The surface this binder covers is mostly helical, with charged and nonpolar side chains lying side by side. It belongs to a GreA/GreB family elongation factor from Hyphomicrobiales, and the binder is an 80-residue miniprotein. Every structure here, and every effect on binding, comes from computation rather than measurement.

Target sequence: MTNLHDQPSIVISSNDYDQLERLAVTRLRSNPSTARVLADELDRATILPREDMARKVVTMHSELTFRDDTTDQTRRMTLVYPGEQDIALGRISVLTPVGAALIGLSEGQSIGWRTPTGERRRLTVLKVHSQPRRRRRIQR

Starting binder: SEETRRLLNKIFDKLLEYFKRAPSFVKRKIFTLLQKVQQLIEELAGGEDIEEDLEKFLKQFEAFERAFNGGDFAAAAAAN

Modelled complex:
Amino acid sequence: MTNLHDQPSIVISSNDYDQLERLAVTRLRSNPSTARVLADELDRATILPREDMARKVVTMHSELTFRDDTTDQTRRMTLVYPGEQDIALGRISVLTPVGAALIGLSEGQSIGWRTPTGERRRLTVLKVHSQPRRRRRIQR
Amino acid sequence: SEETRRLLNKIFDKLLEYFKRAPSFVKRKIFTLLQKVQQLIEELAGGEDIEEDLEKFLKQFEAFERAFNGGDFAAAAAAN
């Protein structure tokens, strides 16, 4: 199980929400555990227009650094849709336990989740790096 | 039973097709129904007795389907 009781509220852009909802629906049969986690997160998410998203929120295509608080290891990754995954380039699908846990968190937020063996894990977002092509737009 | 499993899978497939055609505000309701039917499929596979929950779900699904196919999307989104 990758979802814990009392998870923090997340913030998702309206554009990302539409695509993530579609993803969760289409993958619910083939990847029910992660798709269900994503669906539950979307159900309780705060949805904002893309223009109103804070720069420190993990969005689709954000590059971020997070810490696995259990092992104290830090990792840098880019959060992507499944068809864009490339582990060698650090592009990790939102339809993985780690990716689903991180979407919509802000810098400094932590989230707890359980491994399939029941082991409790905790992740903390340390830094959200903007992507040049995907950075939050200031109105033109 | 196998018959029940086939019914639930058929409903799942119908809900996917409705999702493709649904207005955005109805999609959330369809998603809820998809989660419920998938849970019933999993419980059935695990040997659980789902008869009561199945009847409750079918009433909910039929109310949704009637409203959705009748073009009353506000009623479809509100279906219990």

The binder meets the target with two helices. From its first helix, Phe12 rests on target Leu28 and Arg29, Asp13 forms a salt bridge with Arg29, and Phe19 lies against Glu21 and Val25. From its second, Arg28 hydrogen-bonds to target Tyr17, Phe31 covers Glu21, Ala24, Val25 and Ala39, and Leu34 meets Val25. Further along, binder Gln35 hydrogen-bonds to target Asp40, Gln38 leans on Leu28, and Glu42 pairs with Arg36.

Each round mutates the template, meaning the best design so far, and is judged against it. Mutations always refer to the binder.

With F19L in place, predicted binding falls. Binder Phe19 lays its ring against target Glu21 and Val25, and leucine keeps the nonpolar character but loses the flat face and some reach. The mutant has no reliable modelled position on the target, so its contacts cannot be read, and a need for the ring is only an inference.

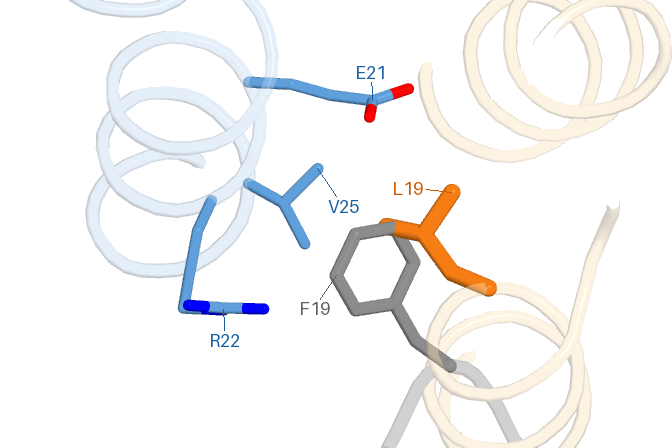
F19L beside target Glu21, Arg22 and Val25, with the old side chain in gray, the new one in orange and the target's residues in blue. Only one of the repeated predictions is pictured each time, with dashes for its possible hydrogen bonds; the text follows the consensus of the predictions, so the two can differ.

In round two, the R28Y change decreases the binder's predicted affinity. Binder Arg28 hydrogen-bonds to target Tyr17, and a stiff tyrosine may be unable to reproduce what that long, flexible side chain does. The modelled complex is too uncertain to check this.

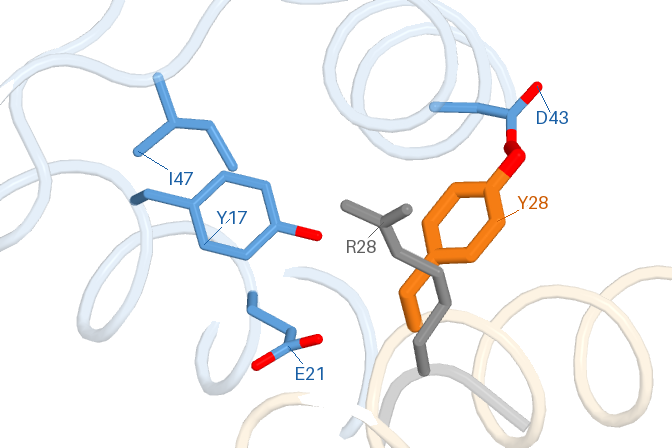
R28Y with target Tyr17, Glu21, Asp43 and Ile47.

For the Q38D variant, the computed verdict is an impaired binder. Binder Gln38 rests against target Leu28, and aspartate brings a shorter, charged side chain to that nonpolar neighbour. That is a plausible cost, although no dependable arrangement of the two proteins emerges.

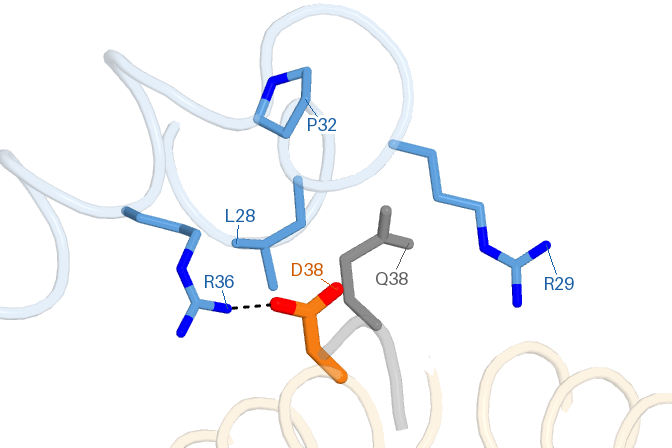
Q38D with target Leu28, Arg29, Pro32 and Arg36.

Variant F12Y+R28A has lower predicted affinity than the template. It adds a hydroxyl to the ring that sits on target Leu28 and Arg29, and removes the side chain that bonds to target Tyr17. Either could be responsible, and the binder's placement is too doubtful to separate them.

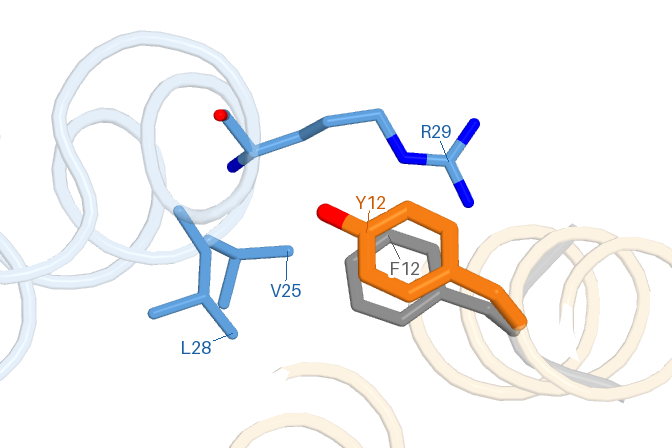
F12Y with target Val25, Leu28 and Arg29.

With K27Q, modelled binding drops. Binder Lys27 only grazes target Glu21, and the mutant yields no trustworthy complex. Losing a positive charge near that glutamate might matter, but so slight a contact does not really explain the result.

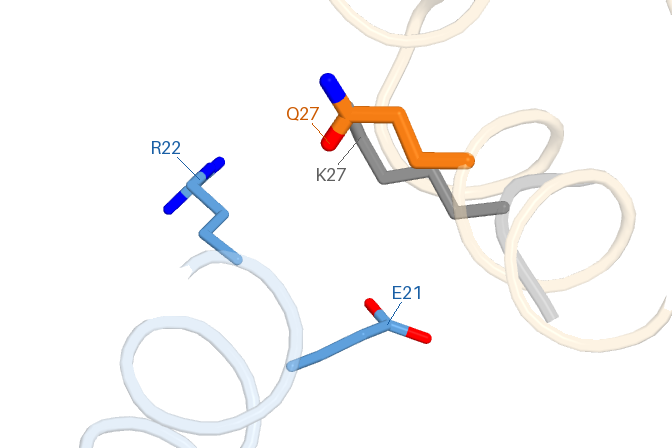
K27Q with target Glu21 and Arg22.

The L16Q+Q35G change is expected to decrease affinity. Binder Leu16, which brushes target Val25, becomes polar, while Gln35 loses the side chain that hydrogen-bonds to target Asp40. Glycine also tends to destabilize helices. The new contacts are unresolved, and neither mutation can be blamed individually.

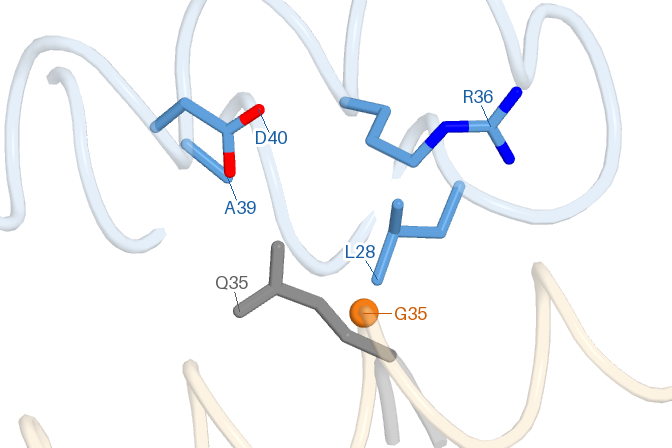
Q35G with target Leu28, Arg36, Ala39 and Asp40.

Round seven tests L16W, and the prediction is a poorer binder. Leucine makes only a glancing contact with target Val25, but that does not guarantee room for a much larger residue. Tryptophan may crowd the interface or the binder's own helices, though the structure is too unsure to tell.

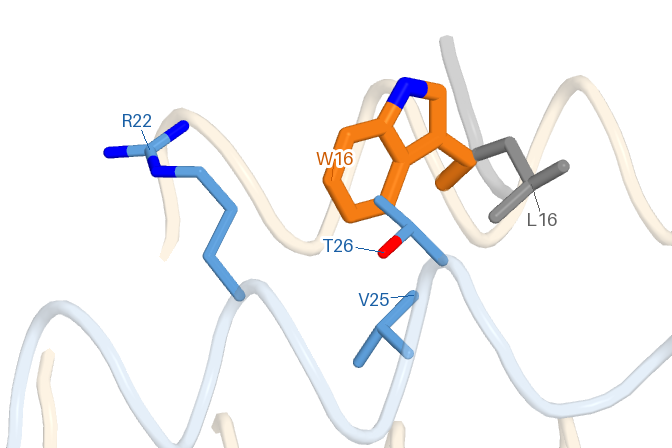
L16W with target Arg22, Val25 and Thr26.

Variant Q38E shows decreased computed affinity relative to the template, again without a credible docking. Glutamate is almost the same size as glutamine, so shortness alone cannot account for both this and Q38D. The shared negative charge beside target Leu28 is the likelier problem, even with arginines nearby on the target.

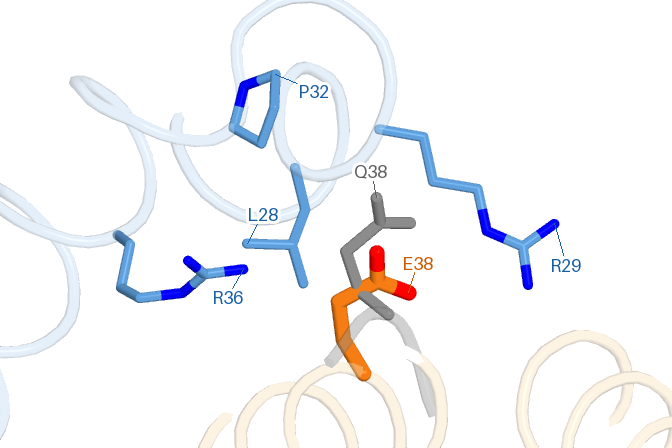
Q38E with target Leu28, Arg29, Pro32 and Arg36.

With F12N+F19L in place, predicted binding falls. The binder gives up one ring on target Leu28 and Arg29 and another on Glu21 and Val25, and its position becomes uncertain. Since F19L is already unfavorable alone, this round says little about Asn12.

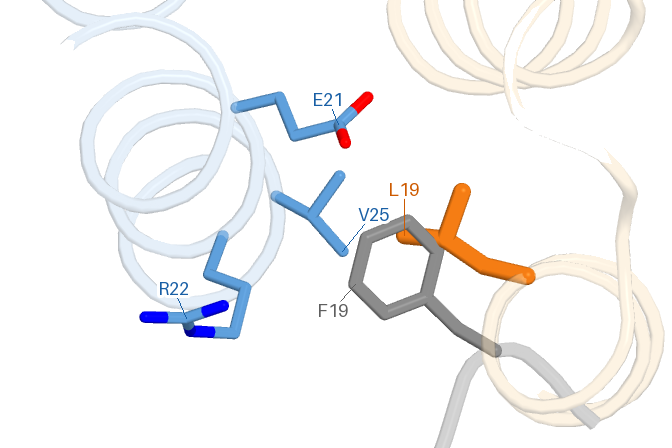
F19L with target Glu21, Arg22 and Val25.

In round ten, F31M+Q38K decreases the binder's modelled affinity. Flexible methionine replaces the ring over target Ala24, Val25 and Ala39, and lysine puts a charge beside target Leu28. The harm would fit a dislike of charge at binder position 38, but with two mutations and no reliable complex, that remains conjecture. The starting design is still the template.

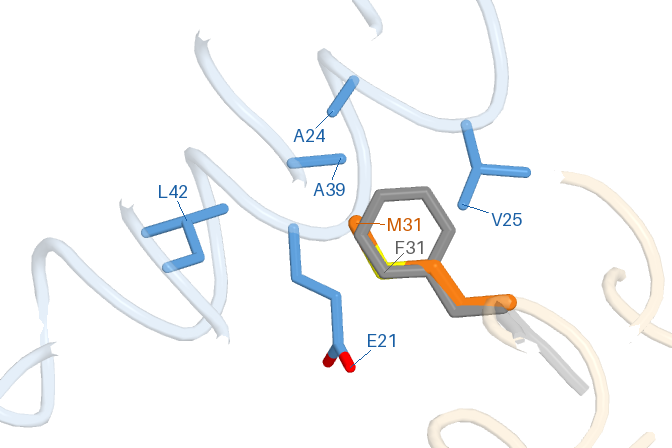
F31M with target Glu21, Ala24, Val25, Ala39 and Leu42.

For the K20E+Q35V variant, the computed verdict is an improved binder. Binder Lys20 has no consistent partner on the target, whereas Glu20 forms a salt bridge with target Arg22, turning a possible repulsion into an attraction. Val35 gives up the hydrogen bond to target Asp40 and settles against Leu28 and Arg36, whose long stem offers nonpolar surface. Both changes make chemical sense, but neither is tested alone, so the credit stays with the pair. Both enter the template.

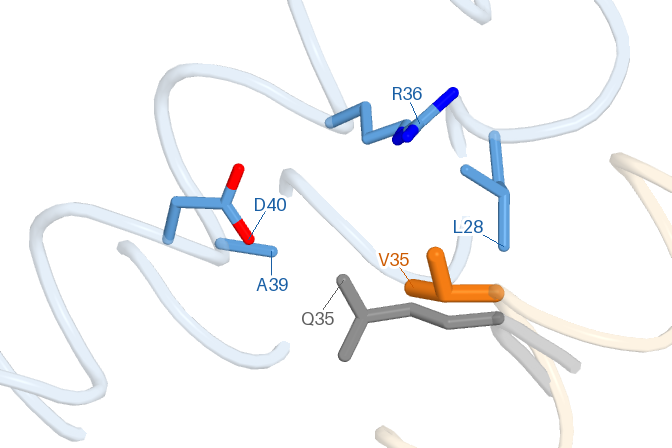
Q35V with target Leu28, Arg36, Ala39 and Asp40.

Variant Q39S roughly matches the template in predicted affinity. At binder position 39, glutamine and serine alike only skim target Arg36, so there seems to be little to gain or lose. The template keeps Gln39.

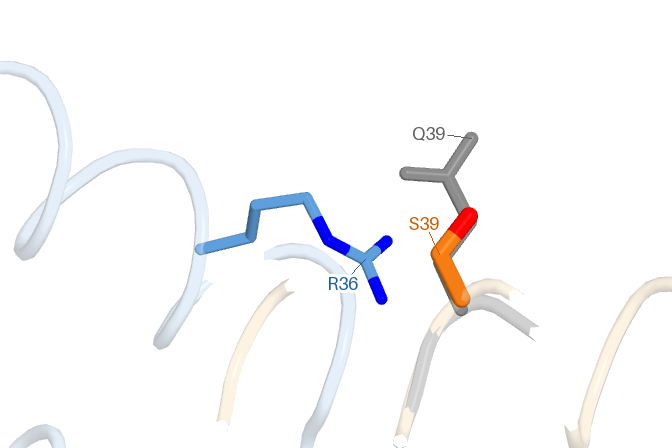
Q39S with target Arg36.

With F19Y in place, predicted binding rises sharply. Binder Tyr19 keeps the ring against target Glu21 and Val25 and adds a hydrogen bond to Glu21. A hydroxyl at an interface usually pays when it finds a partner, and a carboxylate is an excellent one. Together with F19L, this suggests that the site wants an aromatic ring, preferably one with a donor at its tip. Tyr19 joins the template.

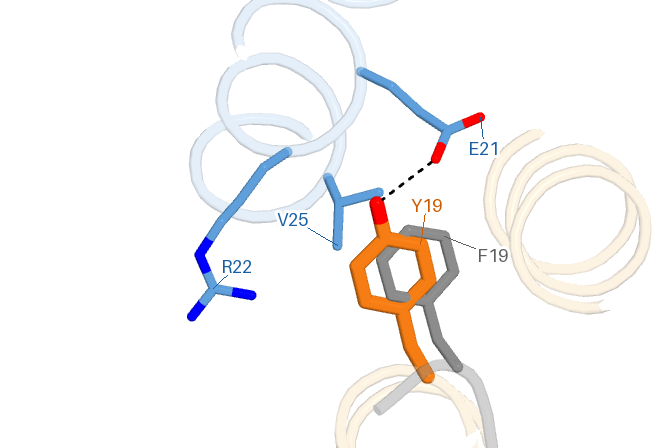
F19Y with target Glu21, Arg22 and Val25.

The F31Q change greatly decreases the binder's computed affinity. In the current template, Phe31 covers target Glu21, Ala24, Val25, Ala39 and Leu42. Glutamine retains Val25 and Ala39 and hydrogen-bonds to the backbone of Ala39, while binder Val35 moves more firmly onto target Leu28. These additions apparently cannot make up for placing a polar amide on a largely nonpolar patch.

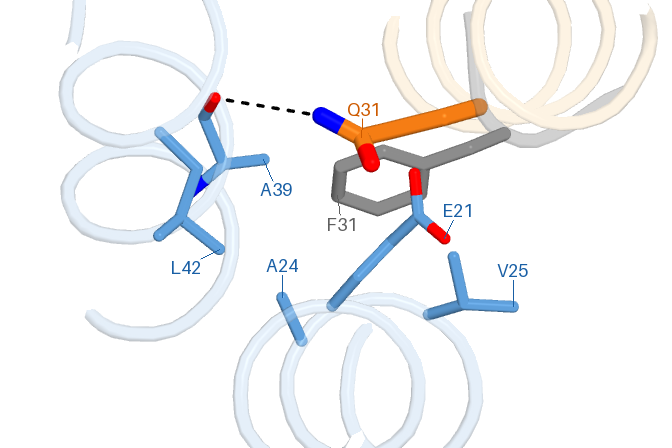
F31Q with target Glu21, Ala24, Val25, Ala39 and Leu42.

Round fifteen tests L16W+K27L, and the prediction is a severely impaired binder. The original residues make only light contact, with target Val25 and Glu21 respectively, yet the mutant cannot be placed with any assurance. The contacts do not explain so large a loss, although it agrees with the earlier setbacks at both positions.

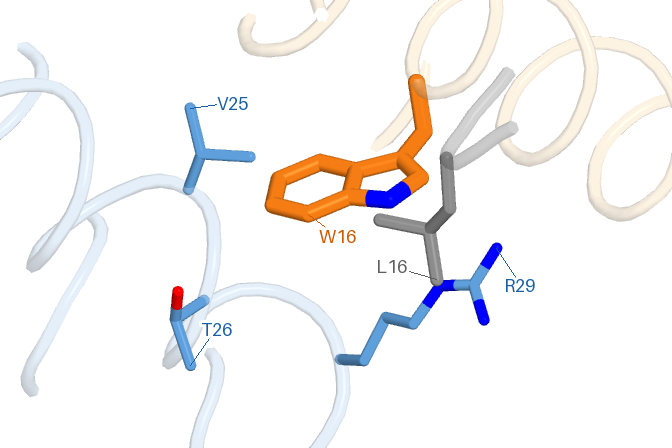
L16W with target Val25, Thr26 and Arg29.

Variant Y19F+V35K has far lower predicted affinity than the template. Phe19 still lies on target Glu21 and Val25 but lacks the hydrogen bond. Lys35 trades valine's now faint contacts with target Leu28, Arg36 and Ala39 for closer packing on Ala39 and salt bridges with Asp40 and Asp43. Undoing F19Y could explain much of the loss, so lysine's own effect is unknown, but its salt bridges do not rescue the design.

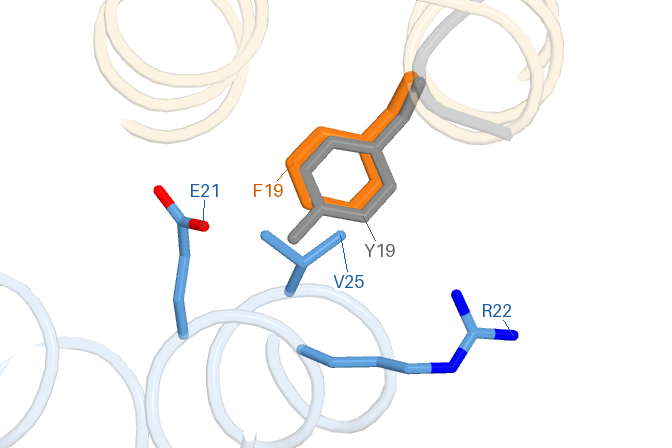
Y19F with target Glu21, Arg22 and Val25.

With F31L in place, modelled binding rises. Binder Leu31 keeps the contacts with target Ala24, Val25 and Ala39 and lets go of Glu21 and Leu42. It touches less than phenylalanine, so the contacts alone do not explain the gain. A compact, branched nonpolar side chain may simply fit this patch more comfortably, which is consistent with glutamine's poor showing and with the inconclusive methionine round. Leu31 is carried forward.

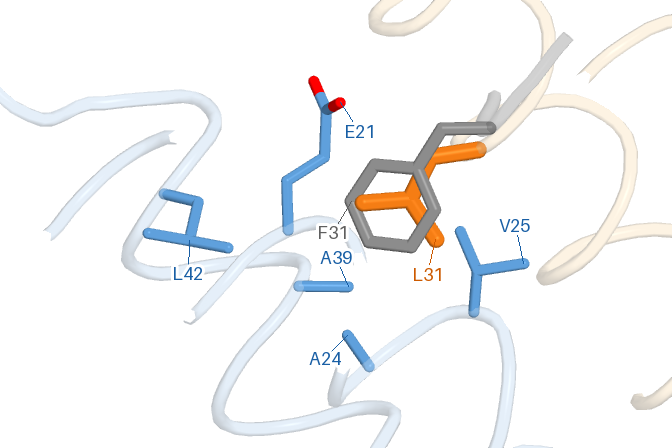
F31L with target Glu21, Ala24, Val25, Ala39 and Leu42.

The best design overall is therefore F19Y+K20E+F31L+Q35V, which has a confidently modelled interface and is predicted to bind far better than the start.

Final binder: SEETRRLLNKIFDKLLEYYERAPSFVKRKILTLLVKVQQLIEELAGGEDIEEDLEKFLKQFEAFERAFNGGDFAAAAAAN

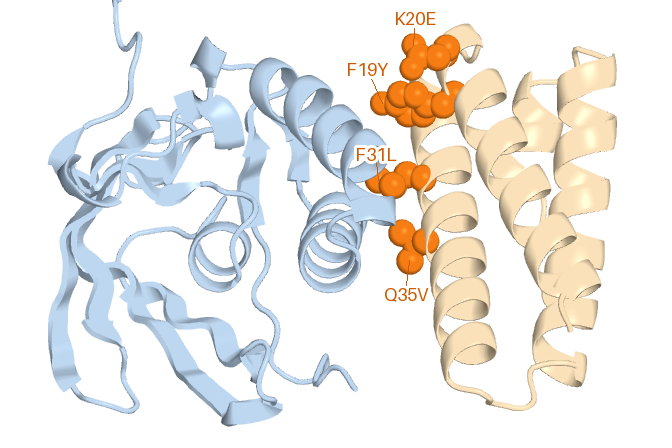
The whole final complex, with the target in pale blue, the binder in pale orange and the side chains that differ from the start as orange spheres.

The predictions favor a binder that covers the target's nonpolar centre and answers the polar groups around it. The clearest preferences are tyrosine at binder position 19, lying on target Val25 and bonding to Glu21, and leucine at 31, over target Ala24, Val25 and Ala39. Glutamate at 20, facing target Arg22, and valine at 35, against target Arg36, are favored as a pair.

Binder Arg28 is worth keeping for target Tyr17, as is neutral Gln38 for target Leu28 and Pro32. Binder Phe12 on target Leu28 and Arg29, Leu34 on Val25, and the salt bridges from Asp13 to Arg29 and Glu42 to Arg36 complete the interface, though none is tested alone.

The predictions argue against losing the ring or hydroxyl at binder position 19, a polar side chain at 31, an acid at 38 and tryptophan at 16. They also favor leaving Lys27 in place, even though it ends up near the like charge of target Arg22, while position 39 accepts serine about as readily as glutamine.